Refining a nanobody against a transposon-transfer assisting protein

The starting design is a 126-residue nanobody that rests all three of its binding loops, the CDRs, against a largely helical surface of a transposon-transfer assisting protein from Bacillota. All structures and outcomes here are computed, not measured.

Target sequence: MERFTVEETNLIYIYLSGTRRELIGDITLALPDMDEDMRELARGTVAKLEAMTDAEFAEQRFTFTDE

Starting design: QVQLVESGGALVQPGGSLRLSCAASGFTSNNYIVRWYRQAPGKEREWVAAIMLSRGSTTYEDSVKGRFTISRDDARNTVYLQMNSLKPEDTAVYYCAAREVPLSLSELPRRYKDHWGQGTQVTVSS

Predicted starting complex, target first:
């Protein structure tokens, strides 16, 4: 099973600018401005990112998928 | 088109203060995260501070927390980095960068790109 859904991967791709910590920080900075559906997606994505190590994150390949 | 111009870099003594400016143009919304990065000679670029333009929420790298403050002046469309208690280790070229971020699921398919300034040199030395 893939650790992230397509929507989560797309969110990561769009927000990714560097390290796992930077990614979590940027998503968290934007949370108060997101609509409710987006915020739910973002919270789940952050929880998965927080549960992984920097090494596990570095092994991931994130590509945008238009569906 | 978004353009960013940094200014305010200077030579200062240890313990001194300096305020950097990132003058921005071309923002179409408040949905931008603006970041300051720095890069010392022979080192990788590192993140320093970030601000979300909509509500002004901020985050800082641990090594600058309590010494640096990122802020925005809505009237001038400018983001600042106030640097206090400067140390020689703070010597670097400082860059601002900005990126629009999606805030709803309908925006997720959009491509976004980073916009970078040219950098401004800060030197902390006796």
């Amino acid at each position: 099973m893939e650790r992230f859904t397509v929507e989560e991967t797309n969110l990561i791709y769009i927000y990714l600018s560097g390290t796992r910590r930077e990614l979590i920080g940027d998503i968290t900075l934007a949370l108060p401005d997101m609509d409710e559906d987006m915020r739910e997606l973002a919270r789940g994505t952050v929880a998965k990112l927080e549960a992984m190590t920097d090494a596990e994150f570095a092994e991931q390949r994130f590509t945008f998928t238009d569906e | 088109q978004v353009q960013l111009v940094e200014s305010g870099g200077a030579l200062v003594q240890p313990g001194g203060s300096l305020r950097l400016s990132c003058a921005a143009s071309g923002f179409t919304s408040n949905n931008y995260i603006v970041r300051w990065y720095r890069q010392a000679p022979g080192k990788e670029r590192e993140w320093v501070a970030a601000i979300m333009l909509s509500r002004g929420s901020t985050t800082y790298e641990d090594s600058v927390k309590g010494r640096f403050t990122i802020s925005r002046d809505d009237a001038r469309n400018t983001v600042y980095l106030q640097m206090n208690s400067l140390k020689p280790e703070d010597t670097a070229v400082y860059y601002c960068a900005a990126r629009e971020v999606p805030l709803s699921l309908s925006e997720l398919p959009r491509r976004y790109k980073d916009h970078w300034g040219q950098g401004t040199q800060v030197t902390v030395s006796s």

Numbering is sequential along each chain, not by an antibody scheme. In CDR1, Arg35 forms a salt bridge with target Asp26. In CDR2, Met52 and Thr59 cover target Leu29, while Ser54 and Arg55 engage target Asp33. The long CDR3 spreads over the target's hydrophobic Leu11, Ile14, Tyr15 and Met38. Each trial changes the current lead, initially this design.

The first variant changes leucine 108 to isoleucine and proline 109 to leucine, and is predicted to bind neither more strongly nor more weakly. In CDR3, Ile108 keeps target Leu11 but trades Ile14 for Asn10, while Leu109 only grazes target Phe64, where the proline rested. Neither change is kept.

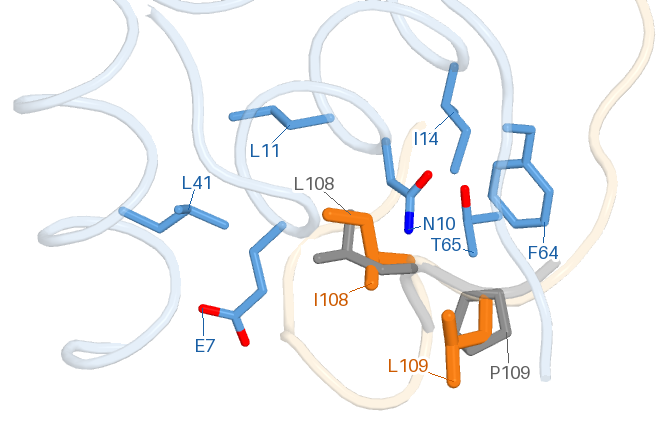
Leucine 108 to isoleucine and proline 109 to leucine, with old side chains gray, new ones orange, and target residues including Asn10, Leu11, Ile14 and Phe64 blue. Only one of the repeated predictions is pictured each time, with dashes for its possible hydrogen bonds; the text goes by what most predictions agree on, which may be fewer bonds.

With serine 104 to glycine and tyrosine 112 to aspartate, predicted binding holds steady. Binder position 104 stays at the fringe of the interface. Asp112 loses the tyrosine's contact with target Ile14, but binder Arg111 now meets target Tyr13, Ile14 and the Leu16 backbone, which may compensate. Both changes are dropped.

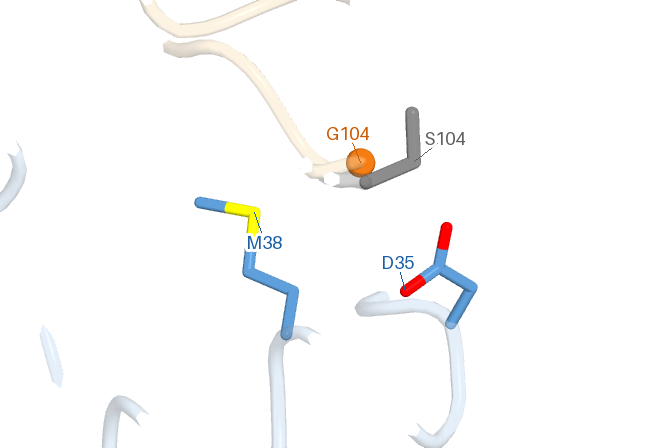
Serine 104 to glycine, near target Asp35 and Met38.

With serine 57 changed to leucine, the binder is expected to match the current lead. This CDR2 serine skims target Leu29, whereas the longer leucine reaches target Pro32. The added nonpolar contact brings no evident benefit, and serine stays.

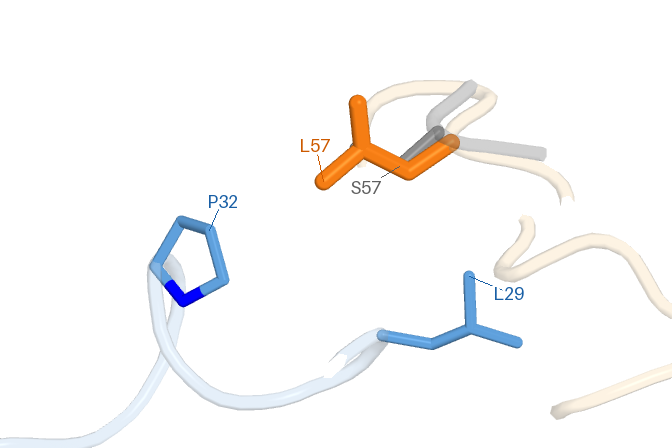
Serine 57 to leucine, with target Leu29 and Pro32.

For tyrosine 112 to phenylalanine, the computed outcome is flat. Either ring lies against target Ile14, suggesting that the hydroxyl contributes little. The current lead is unchanged.

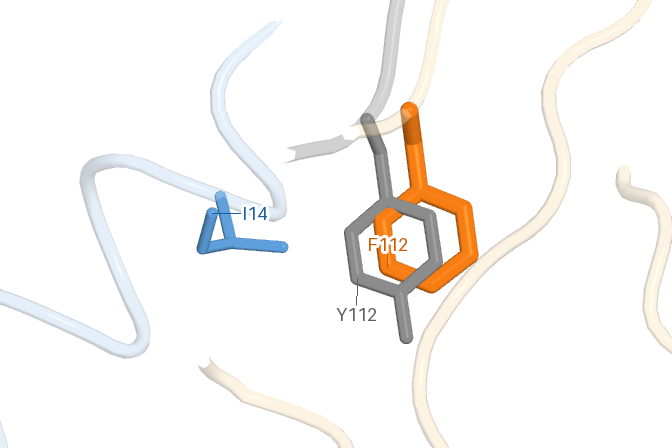
Tyrosine 112 to phenylalanine, beside target Ile14.

If the binder takes on threonine 58 to alanine, its predicted engagement is preserved. Both residues make only glancing contact from CDR2 to target Leu29, so there seems little to lose. Threonine remains.

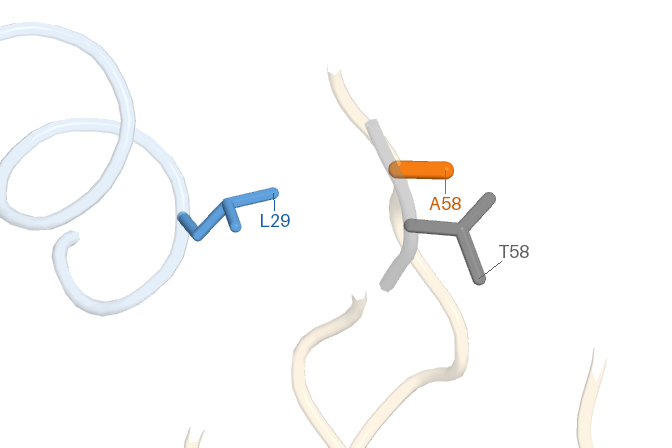
Threonine 58 to alanine, near target Leu29.

Upon changing arginine 110 to isoleucine, the complex is predicted to form just as readily. Neither side chain does more than brush target Ile14. Elsewhere, binder Tyr37 gains a hydrogen bond to target Glu22, and binder Arg111 settles against target Tyr13 and Ile14. Perhaps offsetting this, binder Pro102 and Tyr112 let go of target Met38 and Ile14, respectively. The change is set aside.

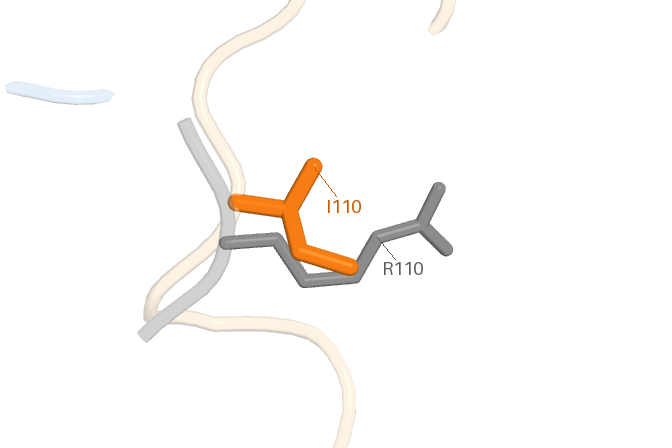
Arginine 110 to isoleucine, with no target residue close enough to draw.

The serine 57 to arginine variant is modelled as neither the stronger nor the weaker binder. Like leucine, arginine reaches target Pro32, and binder Ile33 also picks up target Leu29. The position appears tolerant of very different side chains, and serine is retained.

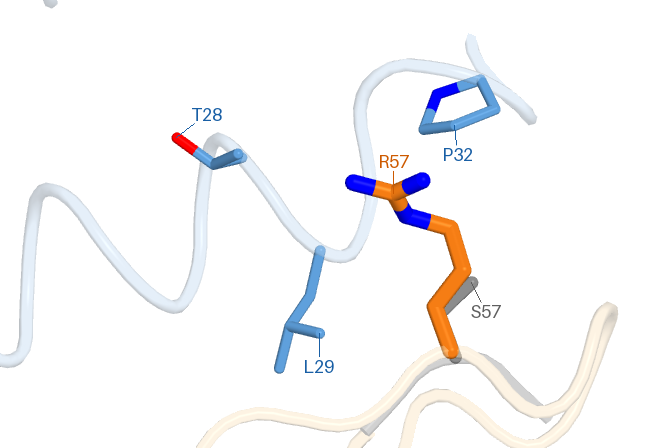
Serine 57 to arginine, with target Thr28, Leu29 and Pro32.

With threonine 58 to valine, computed binding stays level. Replacing the hydroxyl with a methyl leaves contact with target Leu29 marginal, and the change is not kept.

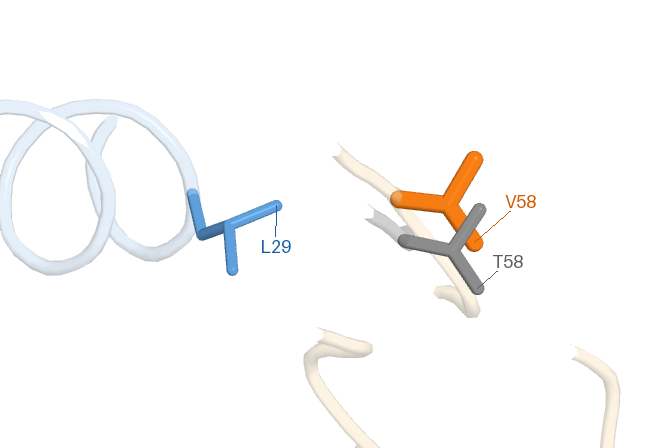
Threonine 58 to valine, near target Leu29.

With leucine 105 to isoleucine in place, the binder matches the current lead in predicted binding. This CDR3 side chain still meets target Asp37 and Met38 and adds Leu41. Neither isomer can complement the aspartate's charge, which may be why reshaping achieves little. Leucine stays.

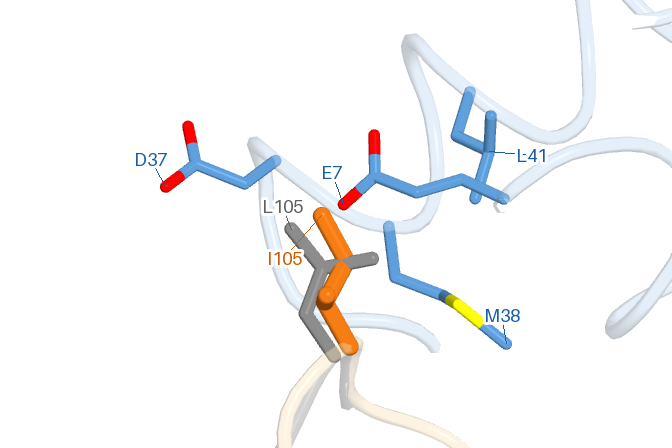
Leucine 105 to isoleucine, among target Glu7, Asp37, Met38 and Leu41.

For arginine 99 to leucine, the computed effect is neutral. The arginine's hydrogen bonds to the backbone of target Ile14 and Leu16 give way to nonpolar contact with Ile14 and Tyr15. Target Tyr15 also loses a hydrogen bond with binder Pro102 and gains one, through its backbone, with binder Arg35. These exchanges may cancel out, and the change is dropped.

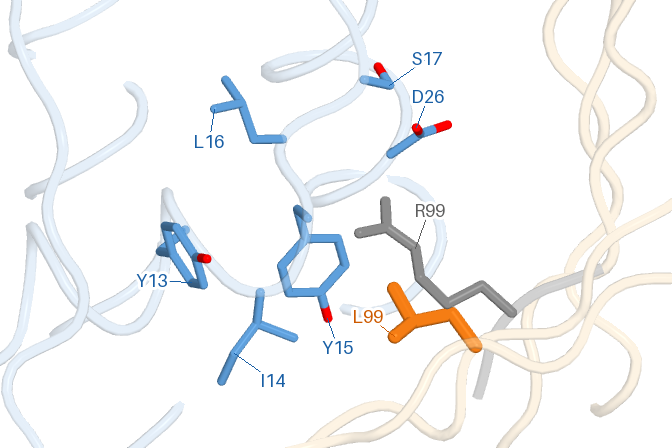
Arginine 99 to leucine, with target Tyr13 through Ser17 and Asp26.

If the binder takes on alanine 50 to methionine, its engagement is expected to be impaired. The small CDR2 alanine lies just within reach of target Leu29. The variant cannot be placed reliably on the target, so contacts cannot explain the loss, though crowding is plausible. Alanine stays.

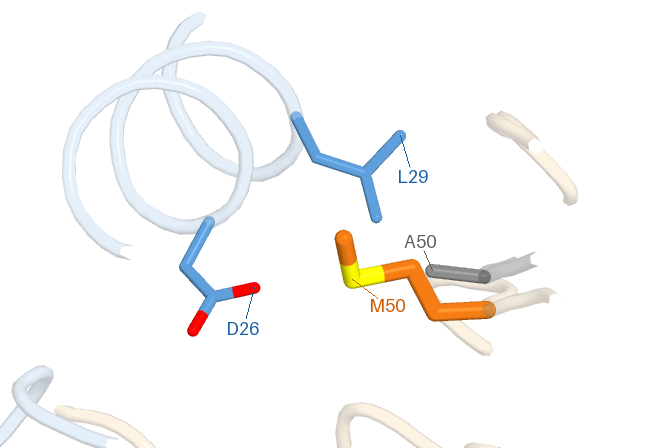
Alanine 50 to methionine, near target Asp26 and Leu29.

Upon changing proline 109 to histidine, the complex is predicted to form more readily. The proline rests on target Phe64, whereas histidine only skirts Phe64 and Asp66, and binder Arg111 takes over against the aromatic ring. The benefit may therefore come from a rearranged CDR3. Simply removing proline may not suffice, since leucine here brings no gain, albeit alongside another change. The His109 variant becomes the current lead.

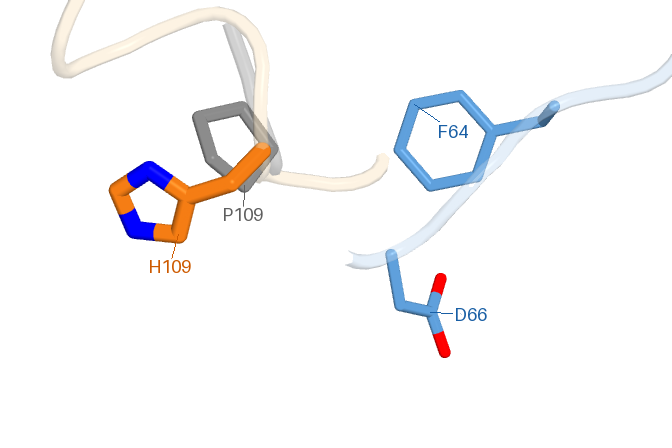
Proline 109 to histidine, with target Phe64 and Asp66.

Built from this new lead, the threonine 59 to tyrosine variant has about the same predicted affinity. The ring keeps target Leu29 and extends to Gly25, while binder Tyr37 gains a hydrogen bond to target Glu22. A wider footprint alone seems insufficient, and threonine stays.

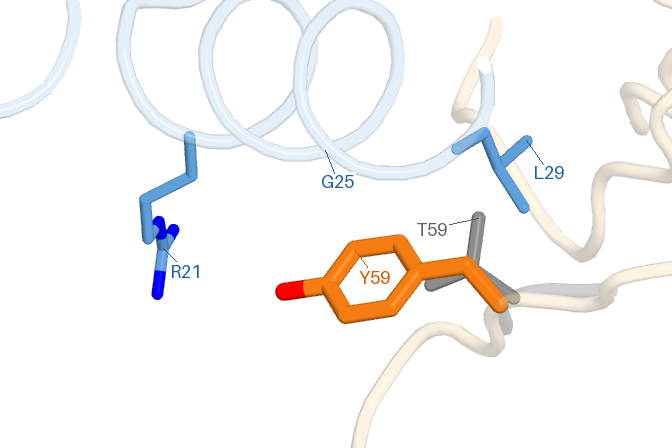
Threonine 59 to tyrosine, with target Arg21, Gly25 and Leu29.

With proline 102 to alanine, modelled binding holds steady. Alanine keeps target Ile14 and the hydrogen bond from its own backbone to target Tyr15, but loses packing against Tyr15 and Met38. New contacts from binder Ile33, Val101 and Leu108 to target Tyr15, Ile14 and Glu7, respectively, may make up the difference. Proline is retained.

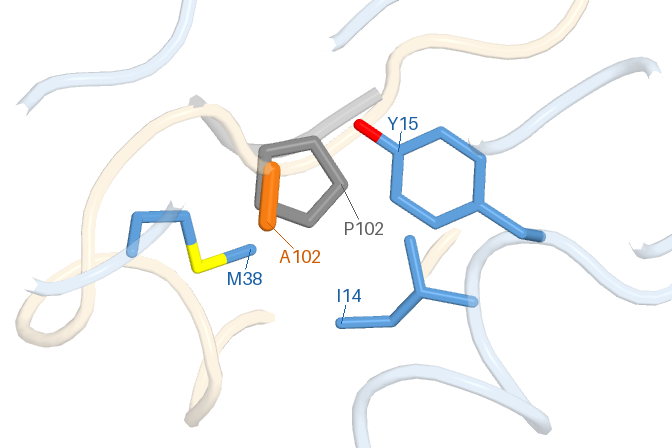
Proline 102 to alanine, with target Ile14, Tyr15 and Met38.

With arginine 35 to histidine in place, the binder is predicted to outperform the current lead. In that lead, the arginine forms salt bridges with target Glu22 and Asp26. The shorter histidine sits against Asp26 and hydrogen bonds to it, leaving Glu22 to bond with Tyr37 of the binder's framework. Binder Leu108 also reaches target Glu7. A compact polar fit may matter more here than charge pairing. His35 is carried forward with His109.

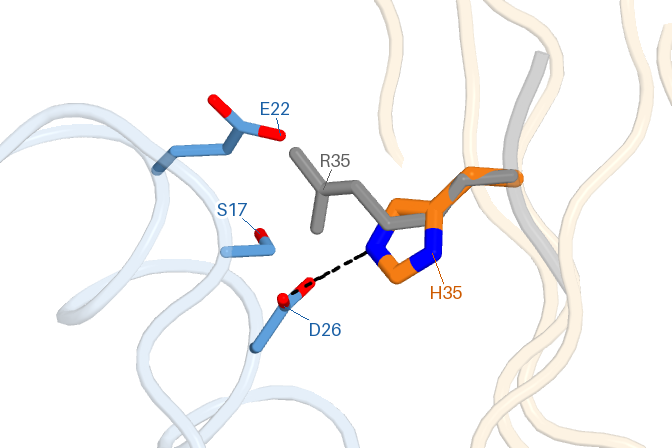
Arginine 35 to histidine, with target Ser17, Glu22 and Asp26.

For serine 104 to arginine together with leucine 105 to arginine, the computed outcome is positive. Binder position 104 remains only loosely in touch with target Asp35 and Met38. Where Leu105 lay against target Asp37, Met38 and Leu41, Arg105 keeps Leu41 and forms salt bridges with target Glu7 and Asp37. Its hydrocarbon stem and charged tip suit this mixed patch. The gain comes despite binder Leu108 leaving target Glu7 and binder His109 losing a hydrogen bond to the target's Thr65 backbone. Neither arginine is tested alone, so credit belongs to the pair, and both enter the current lead.

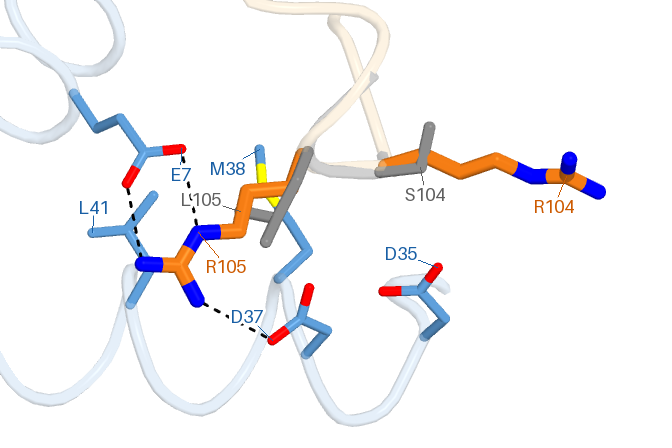
Serine 104 to arginine and leucine 105 to arginine, with target Glu7, Asp35, Asp37, Met38 and Leu41.

If the binder reverts histidine 35 to arginine, its predicted engagement is impaired. A salt bridge replaces histidine's packing and hydrogen bond with target Asp26, but hydrogen bonds vanish from binder Tyr37 to target Ser17 and from binder Arg99 to the target's Tyr15 backbone. This again suggests that arginine hinders its neighbours. His35 stays.

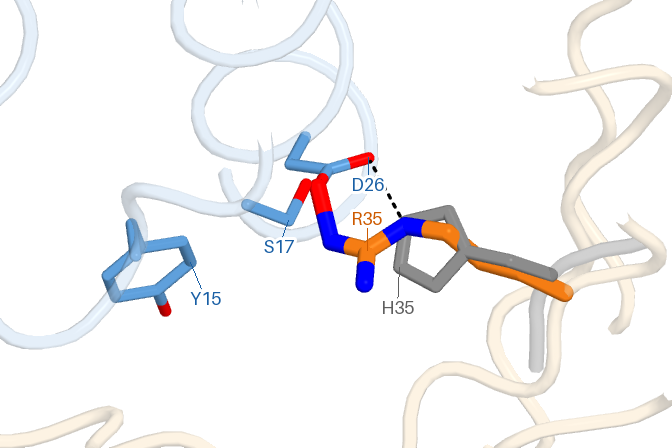
Histidine 35 to arginine, with target Tyr15, Ser17 and Asp26.

The best design overall carries His35, Arg104, Arg105 and His109. It is predicted to bind far better than the starting design, with a confidently modelled interface.

Final design: QVQLVESGGALVQPGGSLRLSCAASGFTSNNYIVHWYRQAPGKEREWVAAIMLSRGSTTYEDSVKGRFTISRDDARNTVYLQMNSLKPEDTAVYYCAAREVPLRRSELHRRYKDHWGQGTQVTVSS

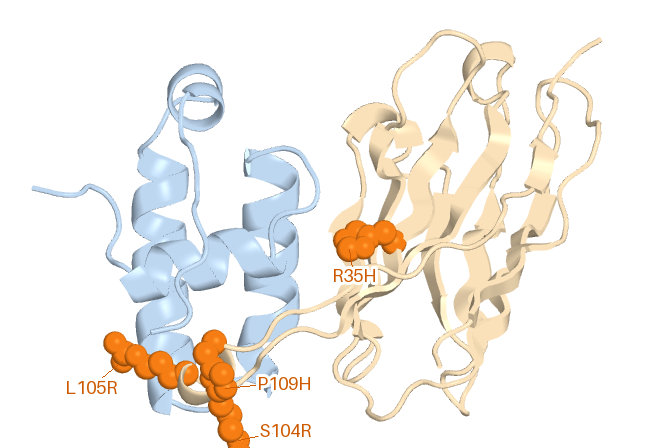
The whole final complex, with the target pale blue, the binder pale orange and side chains that differ from the start as orange spheres.

Against this target, the predictions favor a binder that covers exposed hydrophobic residues and gives nearby acidic ones well-fitted partners. Binder Val101, Pro102, Leu108 and Tyr112 supply nonpolar cover for target Leu11, Ile14, Tyr15 and Met38, as binder Met52 and Thr59 do for target Leu29. Binder Ser54 and Arg55 hold target Asp33, while binder Arg99 and Leu103 hydrogen bond to the target's backbone. Several of these positions are never varied, so their roles rest on the modelled structure alone.

The predicted preferences are for histidine over arginine at binder position 35, facing target Asp26; for histidine at 109, with binder Arg111 against target Phe64; and for arginines at 104 and 105 together, the latter bridging target Glu7 and Asp37. The predictions argue against replacing the small Ala50 with bulky methionine, and show no reward for conservative swaps or extra contact at binder positions 57 to 59.